A binder for this site must cover aromatic rings and prolines while accommodating the charged side chains and exposed backbone among them. The target is an (S)-ureidoglycine aminohydrolase cupin domain-containing protein from Pseudomonadota, and the binder is a 92-residue helical minibinder. All structures and binding effects here are computed, not measured, and may be mistaken.

Target: MSLTPIPKGITLDQLDPWGTVADLGSEILEGDPRAFGRMTDGAPDSPVSAAFFGTTRSRFRMVYPFNEQATVVTGAVRLTDESTGQSTHFGVGDSWFVTKGTPVLWEILSDSFVKHYHAVA

Starting design: SLGEYARRLARAAVAELRRIGTIPTLFLALFVEALLEEFEEMVARGASREEVEEFRKAVEIIQKVVEKHGDRRAQRLYREAAEEMLRILEGQ

The two are predicted to dock like this:
Amino acid sequence: MSLTPIPKGITLDQLDPWGTVADLGSEILEGDPRAFGRMTDGAPDSPVSAAFFGTTRSRFRMVYPFNEQATVVTGAVRLTDESTGQSTHFGVGDSWFVTKGTPVLWEILSDSFVKHYHAVA
Amino acid sequence: SLGEYARRLARAAVAELRRIGTIPTLFLALFVEALLEEFEEMVARGASREEVEEFRKAVEIIQKVVEKHGDRRAQRLYREAAEEMLRILEGQ
């Protein structure tokens, strides 16, 4: 199937439990961020994949294992590229692109947060 | 070549994680592949002591997830691969 709609306004309660962000490779710094998600194309390890991912107010760090374009669906996040020290605020409708290997500090600024992403391994 | 044993073990760990096929083990397979790629670059190019220490931290983060979500075979294969990679990097 070659075309999949990506609806706006998806909330955490519409996603599946994926454990914690630590189970998905992050280092938790603050809070108890449970991970939620749903694949919209492929599987997590597919060469090209896409999914909703969501979590709650927290701080965590990860090193990206793939290239990713993402758009905020609900909530807000501050991302710090730890290789440069640059921080940026992203709210609903804002997008980013991040390259494989980038160390990023995540700060979830809202009670809940959801993004949609597509990734290239 | 240097690191061939570690590469075979890491590739086998990845294959086992993919076979288990849960969301965490599929993300974990990506992280193990990325770790192996970083190792191969560090061997080829050389790495500072600081870079080797960051690699060790990554190994430890991944190990915790493998211990939680991998089966006995994935756990053994990853552990042996990681030990060999660190032995090579820290022995240079």
């Amino acid at each position: 199937m070659s075309l999949t709609p990506i609806p706006k306004g998806i909330t955490l309660d519409q996603l599946d439990p994926w454990g914690t962000v630590a189970d998905l490779g992050s280092e938790i710094l603050e809070g108890d961020p449970r991970a939620f998600g749903r694949m919209t194309d492929g599987a997590p390890d597919s060469p090209v994949s896409a999914a909703f991912f969501g979590t709650t107010r927290s701080r965590f760090r990860m090193v990206y294992p793939f290239n990713e374009q993402a758009t905020v669906v609900t909530g807000a996040v501050r991302l710090t590229d730890e290789s440069t020290g640059q921080s940026t605020h992203f709210g609903v409708g804002d997008s980013w692109f991040v390259t494989k290997g980038t160390p990023v500090l995540w700060e979830i600024l809202s009670d809940s947060f959801v993004k949609h992403y597509h990734a290239v391994a | 070549s240097l690191g061939e044993y570690a590469r075979r073990l890491a590739r086998a760990a990845v294959a086992e994680l993919r076979r288990i096929g849960t969301i965490p083990t599929l993300f974990l397979a990506l992280f193990v592949e990325a770790l192996l790629e970083e190792f191969e670059e560090m061997v080829a190019r050389g790495a500072s002591r600081e870079e080797v220490e960051e690699f060790r931290k990554a190994v430890e983060i991944i190990q915790k997830v493998v211990e939680k979500h991998g089966d006995r075979r994935a756990q053994r294969l990853y552990r042996e691969a990681a030990e060999e990679m660190l032995r090579i990097l820290e022995g240079q």

Edited residues belong to the binder, and the residues they touch belong to the target. Each candidate modifies the working design, the best so far, and replaces it only by ranking higher.

Problem. Ile23 rests on target Trp18 and Pro44, while Met42 makes no lasting contact. What happens to predicted binding with Ile23Pro/Met42Leu?

Solution. Predicted binding gets weaker. Pro23 keeps Trp18 but loses Pro44, and Leu42 stays off the target. Lost packing or proline's constraint on helix 2 may be responsible.

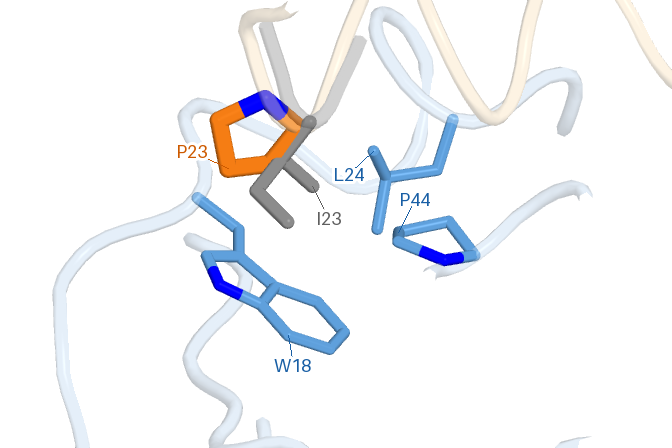
Ile23Pro near target Trp18 and Pro44, with the old side chain gray, the new orange and target residues blue. The close-ups each come from a single predicted structure, whose polar contacts are dashed; the text goes by what most predictions agree on, which may be fewer bonds.

Problem. Leu30 touches Asp45, Pro65 and Phe66; Phe31 touches Leu24, Gly25 and Pro65; Lys64 has no steady partner. Is Leu30Phe/Phe31His/Lys64Arg a help, a hindrance or neither?

Solution. A predicted help, and all three edits carry forward. Phe30 adds Pro44, Ser46 and Ala121. His31 hydrogen-bonds to Leu24's backbone and lies against Gly25, Met62 and Pro65, while Arg64 stays free. Either broader packing or the hydrogen bond could explain the gain.

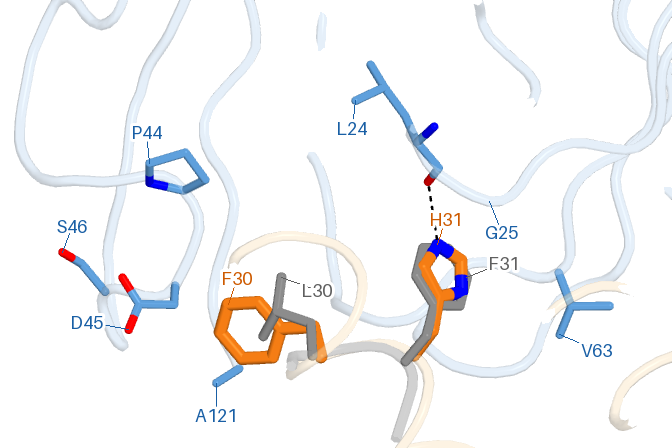
Leu30Phe/Phe31His near target Leu24, Pro44 and Asp45.

Problem. Phe30 now spans Pro44, Asp45, Ser46, Pro65, Phe66 and Ala121. Would Phe30Leu hurt the modelled grip?

Solution. No, it is predicted to improve it, and leucine returns to the working design. It gives up Ser46 and Ala121 but perhaps fits more comfortably. The previous gain therefore probably comes from His31, since Arg64 lacks a partner.

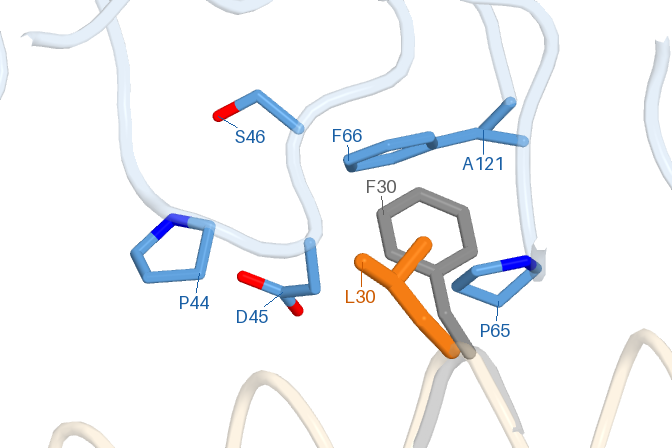
Phe30Leu near target Pro44, Pro65 and Phe66.

Problem. Val65, on helix 3, leans on Asp23. Is Val65Leu tolerated without loss of predicted affinity?

Solution. No, computed affinity drops. Leu65 still meets Asp23, but binder His31 loses target Met62 and binder Ile61 loses target Glu27. The longer side chain may nudge its neighbours away.

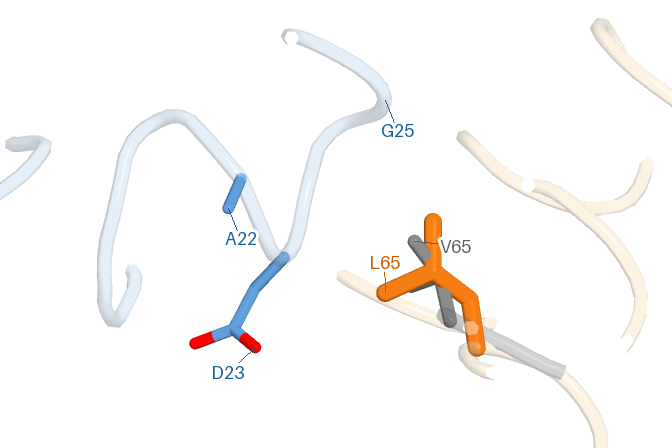
Val65Leu near target Ala22, Asp23 and Gly25.

Problem. Ala34, on helix 2, touches Pro65 and Lys100. Does Ala34Glu retain less predicted affinity than the working design?

Solution. No, it is predicted to retain about the same. Glu34 adds Gly101 but forms no salt bridge with Lys100, and binder Leu30 loses target Pro44. These shifts may cancel.

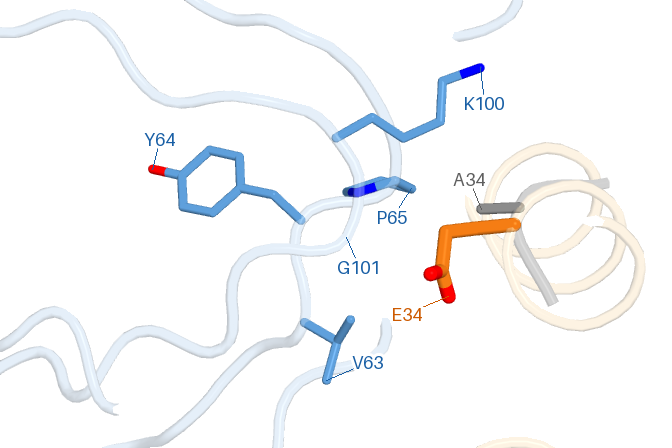
Ala34Glu near target Pro65, Lys100 and Gly101.

Problem. Lys68, on helix 3, forms a salt bridge with Asp23. Is any binding benefit expected from Lys68Glu?

Solution. Neither benefit nor harm is predicted. Glu68 puts a like charge beside Asp23, which binder Pro24 now touches. Water may screen these charges enough to make the bridge dispensable.

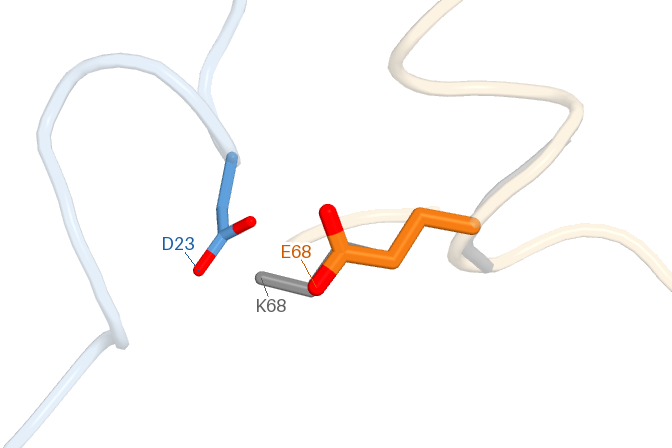
Lys68Glu beside target Asp23.

Problem. His31 bonds to Leu24's backbone and touches Gly25, Met62 and Pro65. What happens with His31Asn?

Solution. Modelled binding weakens. Asn31 keeps the hydrogen bond and Pro65 but loses Gly25 and Met62, while binder Leu30 loses target Pro44. The ring's shape apparently matters alongside the bond.

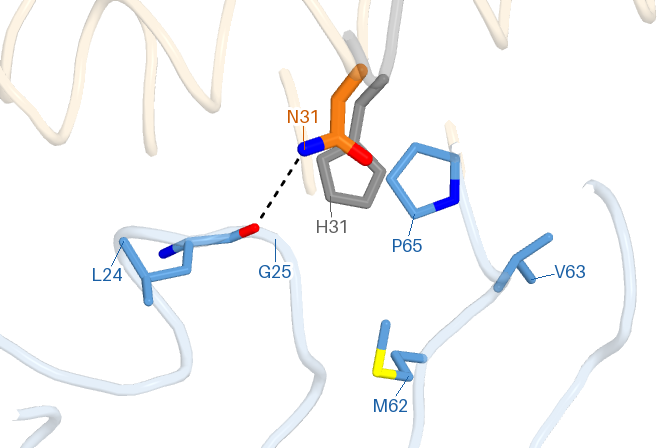
His31Asn near target Leu24, Met62 and Pro65.

Problem. Phe27 covers Trp18, Leu24 and Pro44; Leu30 covers Pro44, Asp45, Pro65 and Phe66; His69 hydrogen-bonds to Asp23. What is the verdict on Phe27Val/Leu30Lys/His69Tyr?

Solution. A large predicted hindrance. Val27 loses Trp18, Lys30 keeps only Asp45, bonding to its backbone, and Tyr69 preserves the Asp23 bond. Uncovering the hydrophobic patch is the likely cost, though no single edit is isolated.

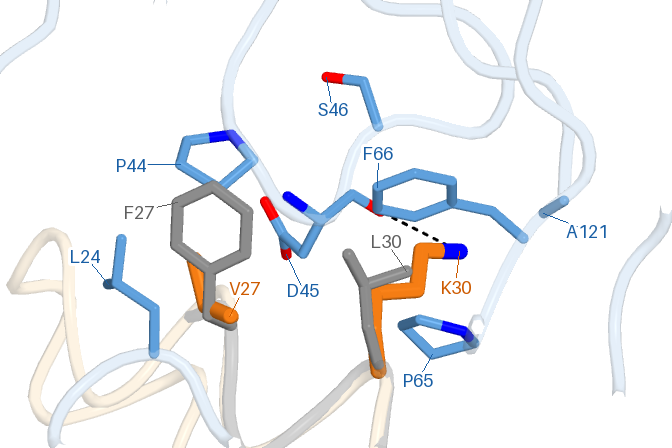
Phe27Val/Leu30Lys near target Pro44, Asp45 and Phe66.

Problem. On helix 3, Ala58 has no steady contact and Ile62 only grazes Gly25. Would Ala58Trp/Ile62Tyr hurt the modelled grip?

Solution. No, the predicted grip improves, and both edits carry forward. Trp58 lies across Arg61, Met62 and Val63, and Tyr62 settles on Gly25. Binder Lys57 pairs with target Glu27, though near the like-charged Arg61, while binder His31 loses Gly25 and Met62. Together, the new rings probably bury more surface.

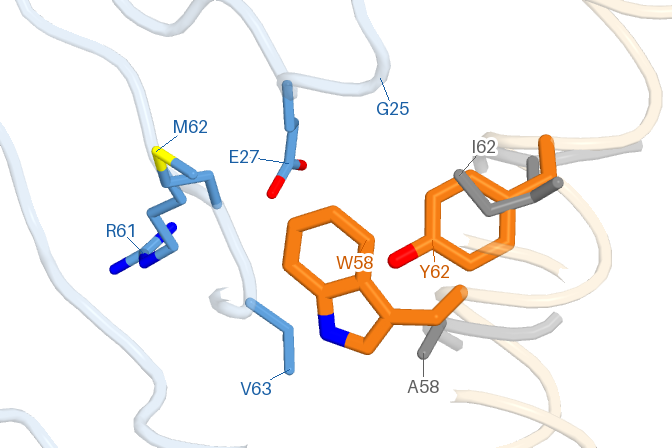
Ala58Trp/Ile62Tyr near target Gly25, Arg61, Met62 and Val63.

Problem. Leu30 sits among Pro44, Asp45, Pro65 and Phe66, Trp58 covers the Arg61 to Val63 strand, and Val65 meets Asp23. Is Leu30Lys/Trp58His/Val65Tyr tolerated?

Solution. No, predicted affinity falls sharply. Lys30 bonds to Asp45's backbone but loses Pro44 and Phe66, and His58 keeps only Val63. Tyr65 shifts to Ala22 and Gly25 and bonds to Ser26's backbone, while binder Tyr62 loses Gly25. The new hydrogen bonds seem unable to repay the lost packing.

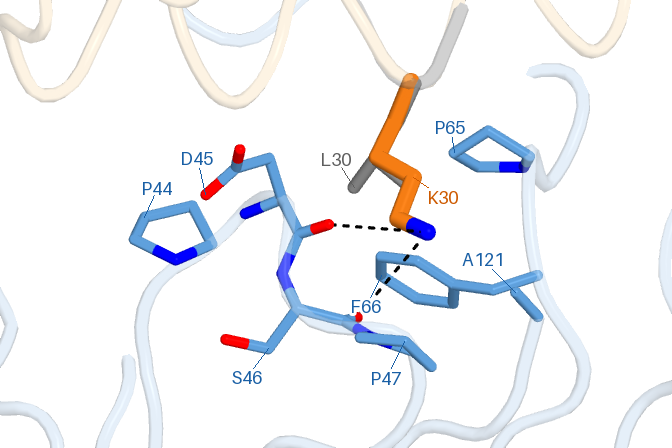
Leu30Lys near target Pro44, Asp45 and Phe66.

Problem. Ile23 touches Trp18 and Pro44, and Lys57 pairs with Glu27 near Arg61. Does Ile23Val/Lys57Gln retain less predicted affinity?

Solution. No, computed affinity is about the same. Val23 keeps only Trp18, and Gln57 sheds both an attraction and a repulsion, which may balance. Losing Pro44 seems affordable here, so proline's earlier penalty may lie in the backbone.

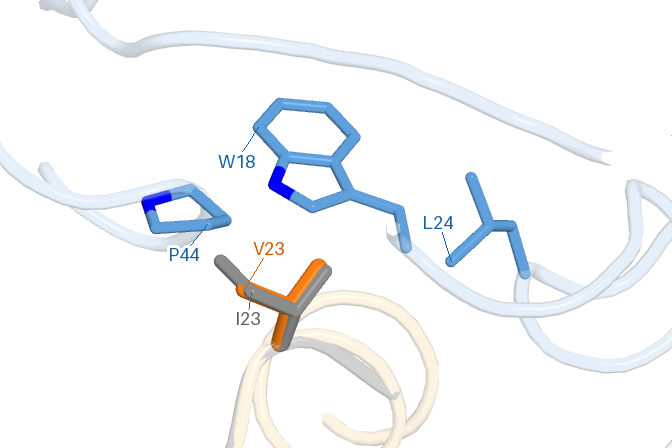
Ile23Val near target Trp18 and Pro44.

Problem. Ala34 touches Pro65, and Lys68 pairs with Asp23. Is there any predicted benefit from Ala34Leu/Lys68Tyr?

Solution. The prediction shows no benefit and no harm. Leu34 trades Pro65 for Lys100 and Gly101, and Tyr68 merely brushes Asp23. Both positions appear permissive.

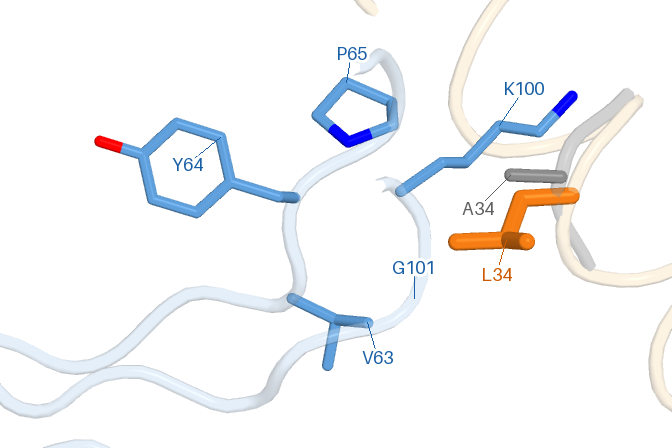
Ala34Leu near target Pro65, Lys100 and Gly101.

Problem. Phe27 covers Trp18, Leu24 and Pro44, Ile61 touches target Glu27, and His69 bonds to Asp23. What happens with Phe27His/Ile61His/His69Tyr?

Solution. Predicted binding gets weaker. His27 and Tyr69 keep the same partners, His61 adds packing and a backbone hydrogen bond at Ser26, and binder His31 regains Gly25. The contacts do not explain the loss, though burying polar histidines may be costly.

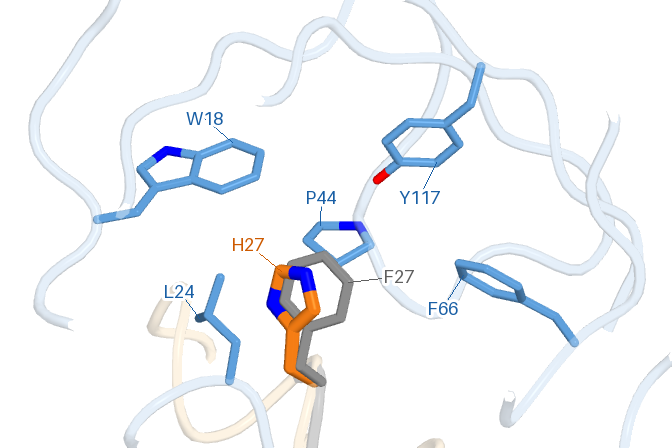
Phe27His near target Trp18, Leu24 and Pro44.

Problem. Phe27 rests on Trp18, Leu24 and Pro44, and Glu37 forms a salt bridge with Lys100. Does Phe27Tyr/Glu37Ile help, hinder or do neither?

Solution. Neither, by prediction. Tyr27 keeps its packing, adds Phe66 and hydrogen-bonds to Tyr117, while Ile37 scarcely reaches Lys100. A gain may offset a loss, or both edits may be neutral.

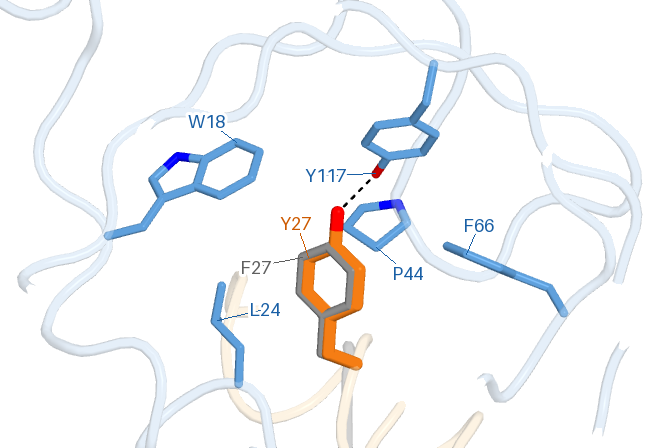
Phe27Tyr near target Trp18, Phe66 and Tyr117.

Problem. Ile23 touches Trp18 and Pro44, while Val65 leans on Asp23 and Lys68 pairs with it. Would Ile23Met/Val65Phe/Lys68His hurt the modelled grip?

Solution. Yes, binding is expected to weaken. Met23 keeps the same partners, Phe65 moves to Ala22 and Gly25, His68 hardly meets Asp23, and binder His31 regains Gly25. Bulk at position 65 is a plausible cause, given the Val65Leu result.

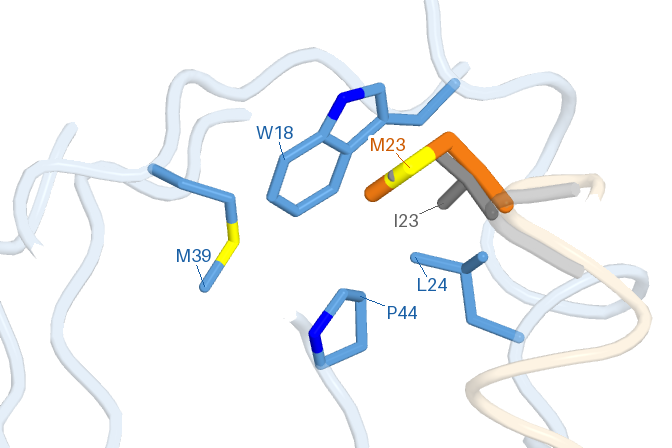
Ile23Met near target Trp18, Met39 and Pro44.

Problem. Arg18, on helix 1, forms a salt bridge with Asp45, and His31 bonds to Leu24's backbone and touches Pro65. Is Arg18His/His31Trp tolerated?

Solution. No, much of the predicted affinity is lost. His18 only skims Asp45. Trp31 keeps the hydrogen bond and spreads over Leu24, Gly25 and Met62 through Pro65. The broken bridge, crowding by tryptophan, or both could be responsible.

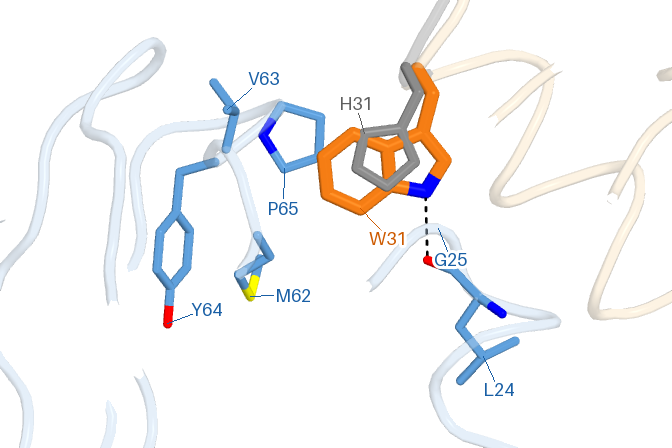
His31Trp near target Leu24, Met62 and Pro65.

Problem. Arg18 pairs with Asp45, and Lys68 with Asp23. Does Arg18Lys/Lys68Arg retain less predicted affinity?

Solution. No, modelled affinity holds about level. Both salt bridges survive, suggesting that either positive side chain serves.

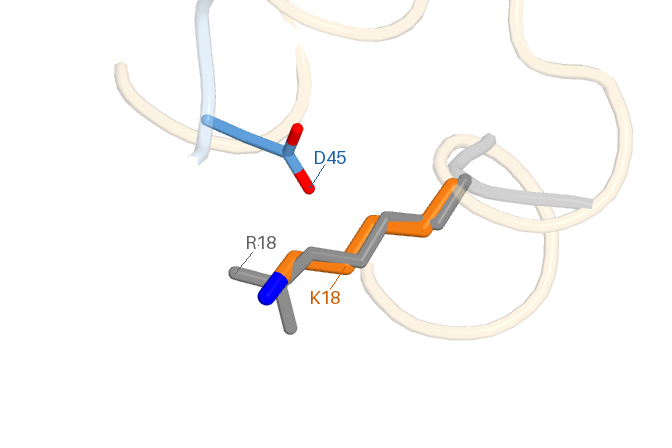
Arg18Lys beside target Asp45.

Problem. His31 meets Leu24's backbone and Pro65, and Tyr62 rests on Gly25. Is any benefit expected from His31Tyr/Tyr62Thr?

Solution. None; it is a predicted liability. Tyr31 keeps the hydrogen bond and Pro65 and adds Gly25, but Thr62 loses touch with the target. Threonine may be too short, or tyrosine may fit position 31 less well.

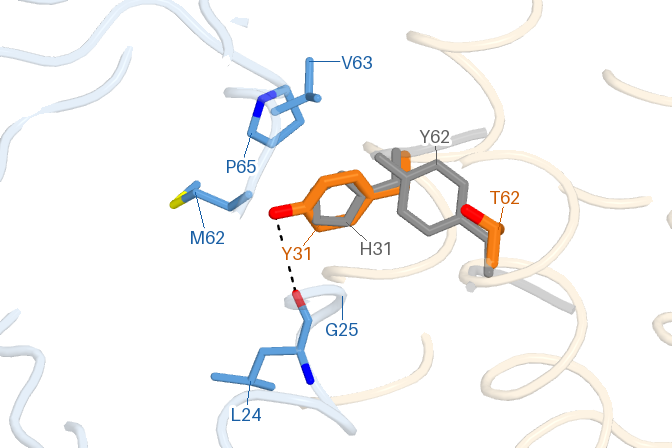
His31Tyr/Tyr62Thr near target Leu24, Gly25 and Pro65.

Problem. Ala13, on helix 1, has no lasting target contact. What happens with Ala13Val?

Solution. Predicted binding is roughly unchanged. Val13 also stays clear of the target, which probably explains why.

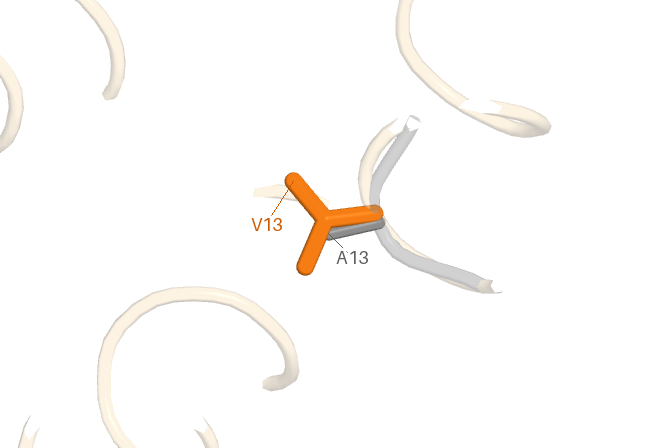
Ala13Val, with no target residue close enough to draw.

The best design overall carries Phe31His/Ala58Trp/Ile62Tyr/Lys64Arg. It is predicted to bind far better than the start, with a confidently modelled interface.

Final design: SLGEYARRLARAAVAELRRIGTIPTLFLALHVEALLEEFEEMVARGASREEVEEFRKWVEIYQRVVEKHGDRRAQRLYREAAEEMLRILEGQ

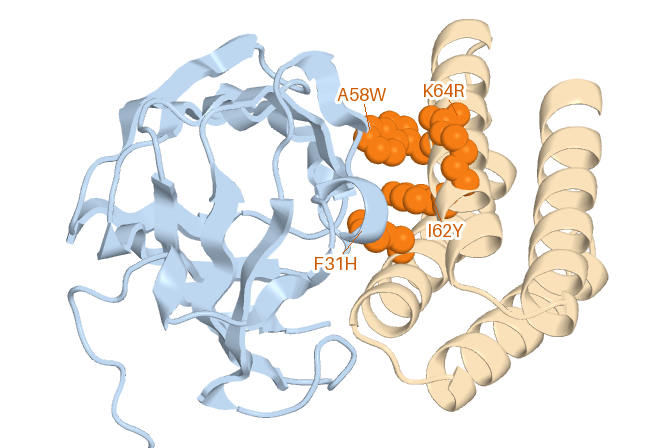
The final complex, with the target pale blue, the binder pale orange and side chains that differ from the start as orange spheres.

The predictions favor a hydrophobic face on binder helix 2 against target Trp18, Leu24, Pro44, Pro65 and Phe66. That means isoleucine or valine at 23, phenylalanine or tyrosine at 27 and leucine at 30, alongside the unvaried Leu26. At 31 they favor histidine, a compact ring that hydrogen-bonds to the target's backbone. On helix 3 they favor Trp58 and Tyr62 together, covering the target's Arg61 to Val63 strand and Gly25, with a small valine at 65. A positive charge at binder position 18, facing target Asp45, seems worth keeping, whereas positions 13, 34 and 68 accept changes.

The predictions argue against phenylalanine at 30, asparagine at 31 and extra bulk at 65. From combined edits, and so less certainly, they also discourage proline at 23, valine or histidine at 27, lysine at 30, larger rings at 31 and smaller side chains at 58 and 62. Added contacts seem to help only when the side chain fits and the hydrophobic patch stays covered.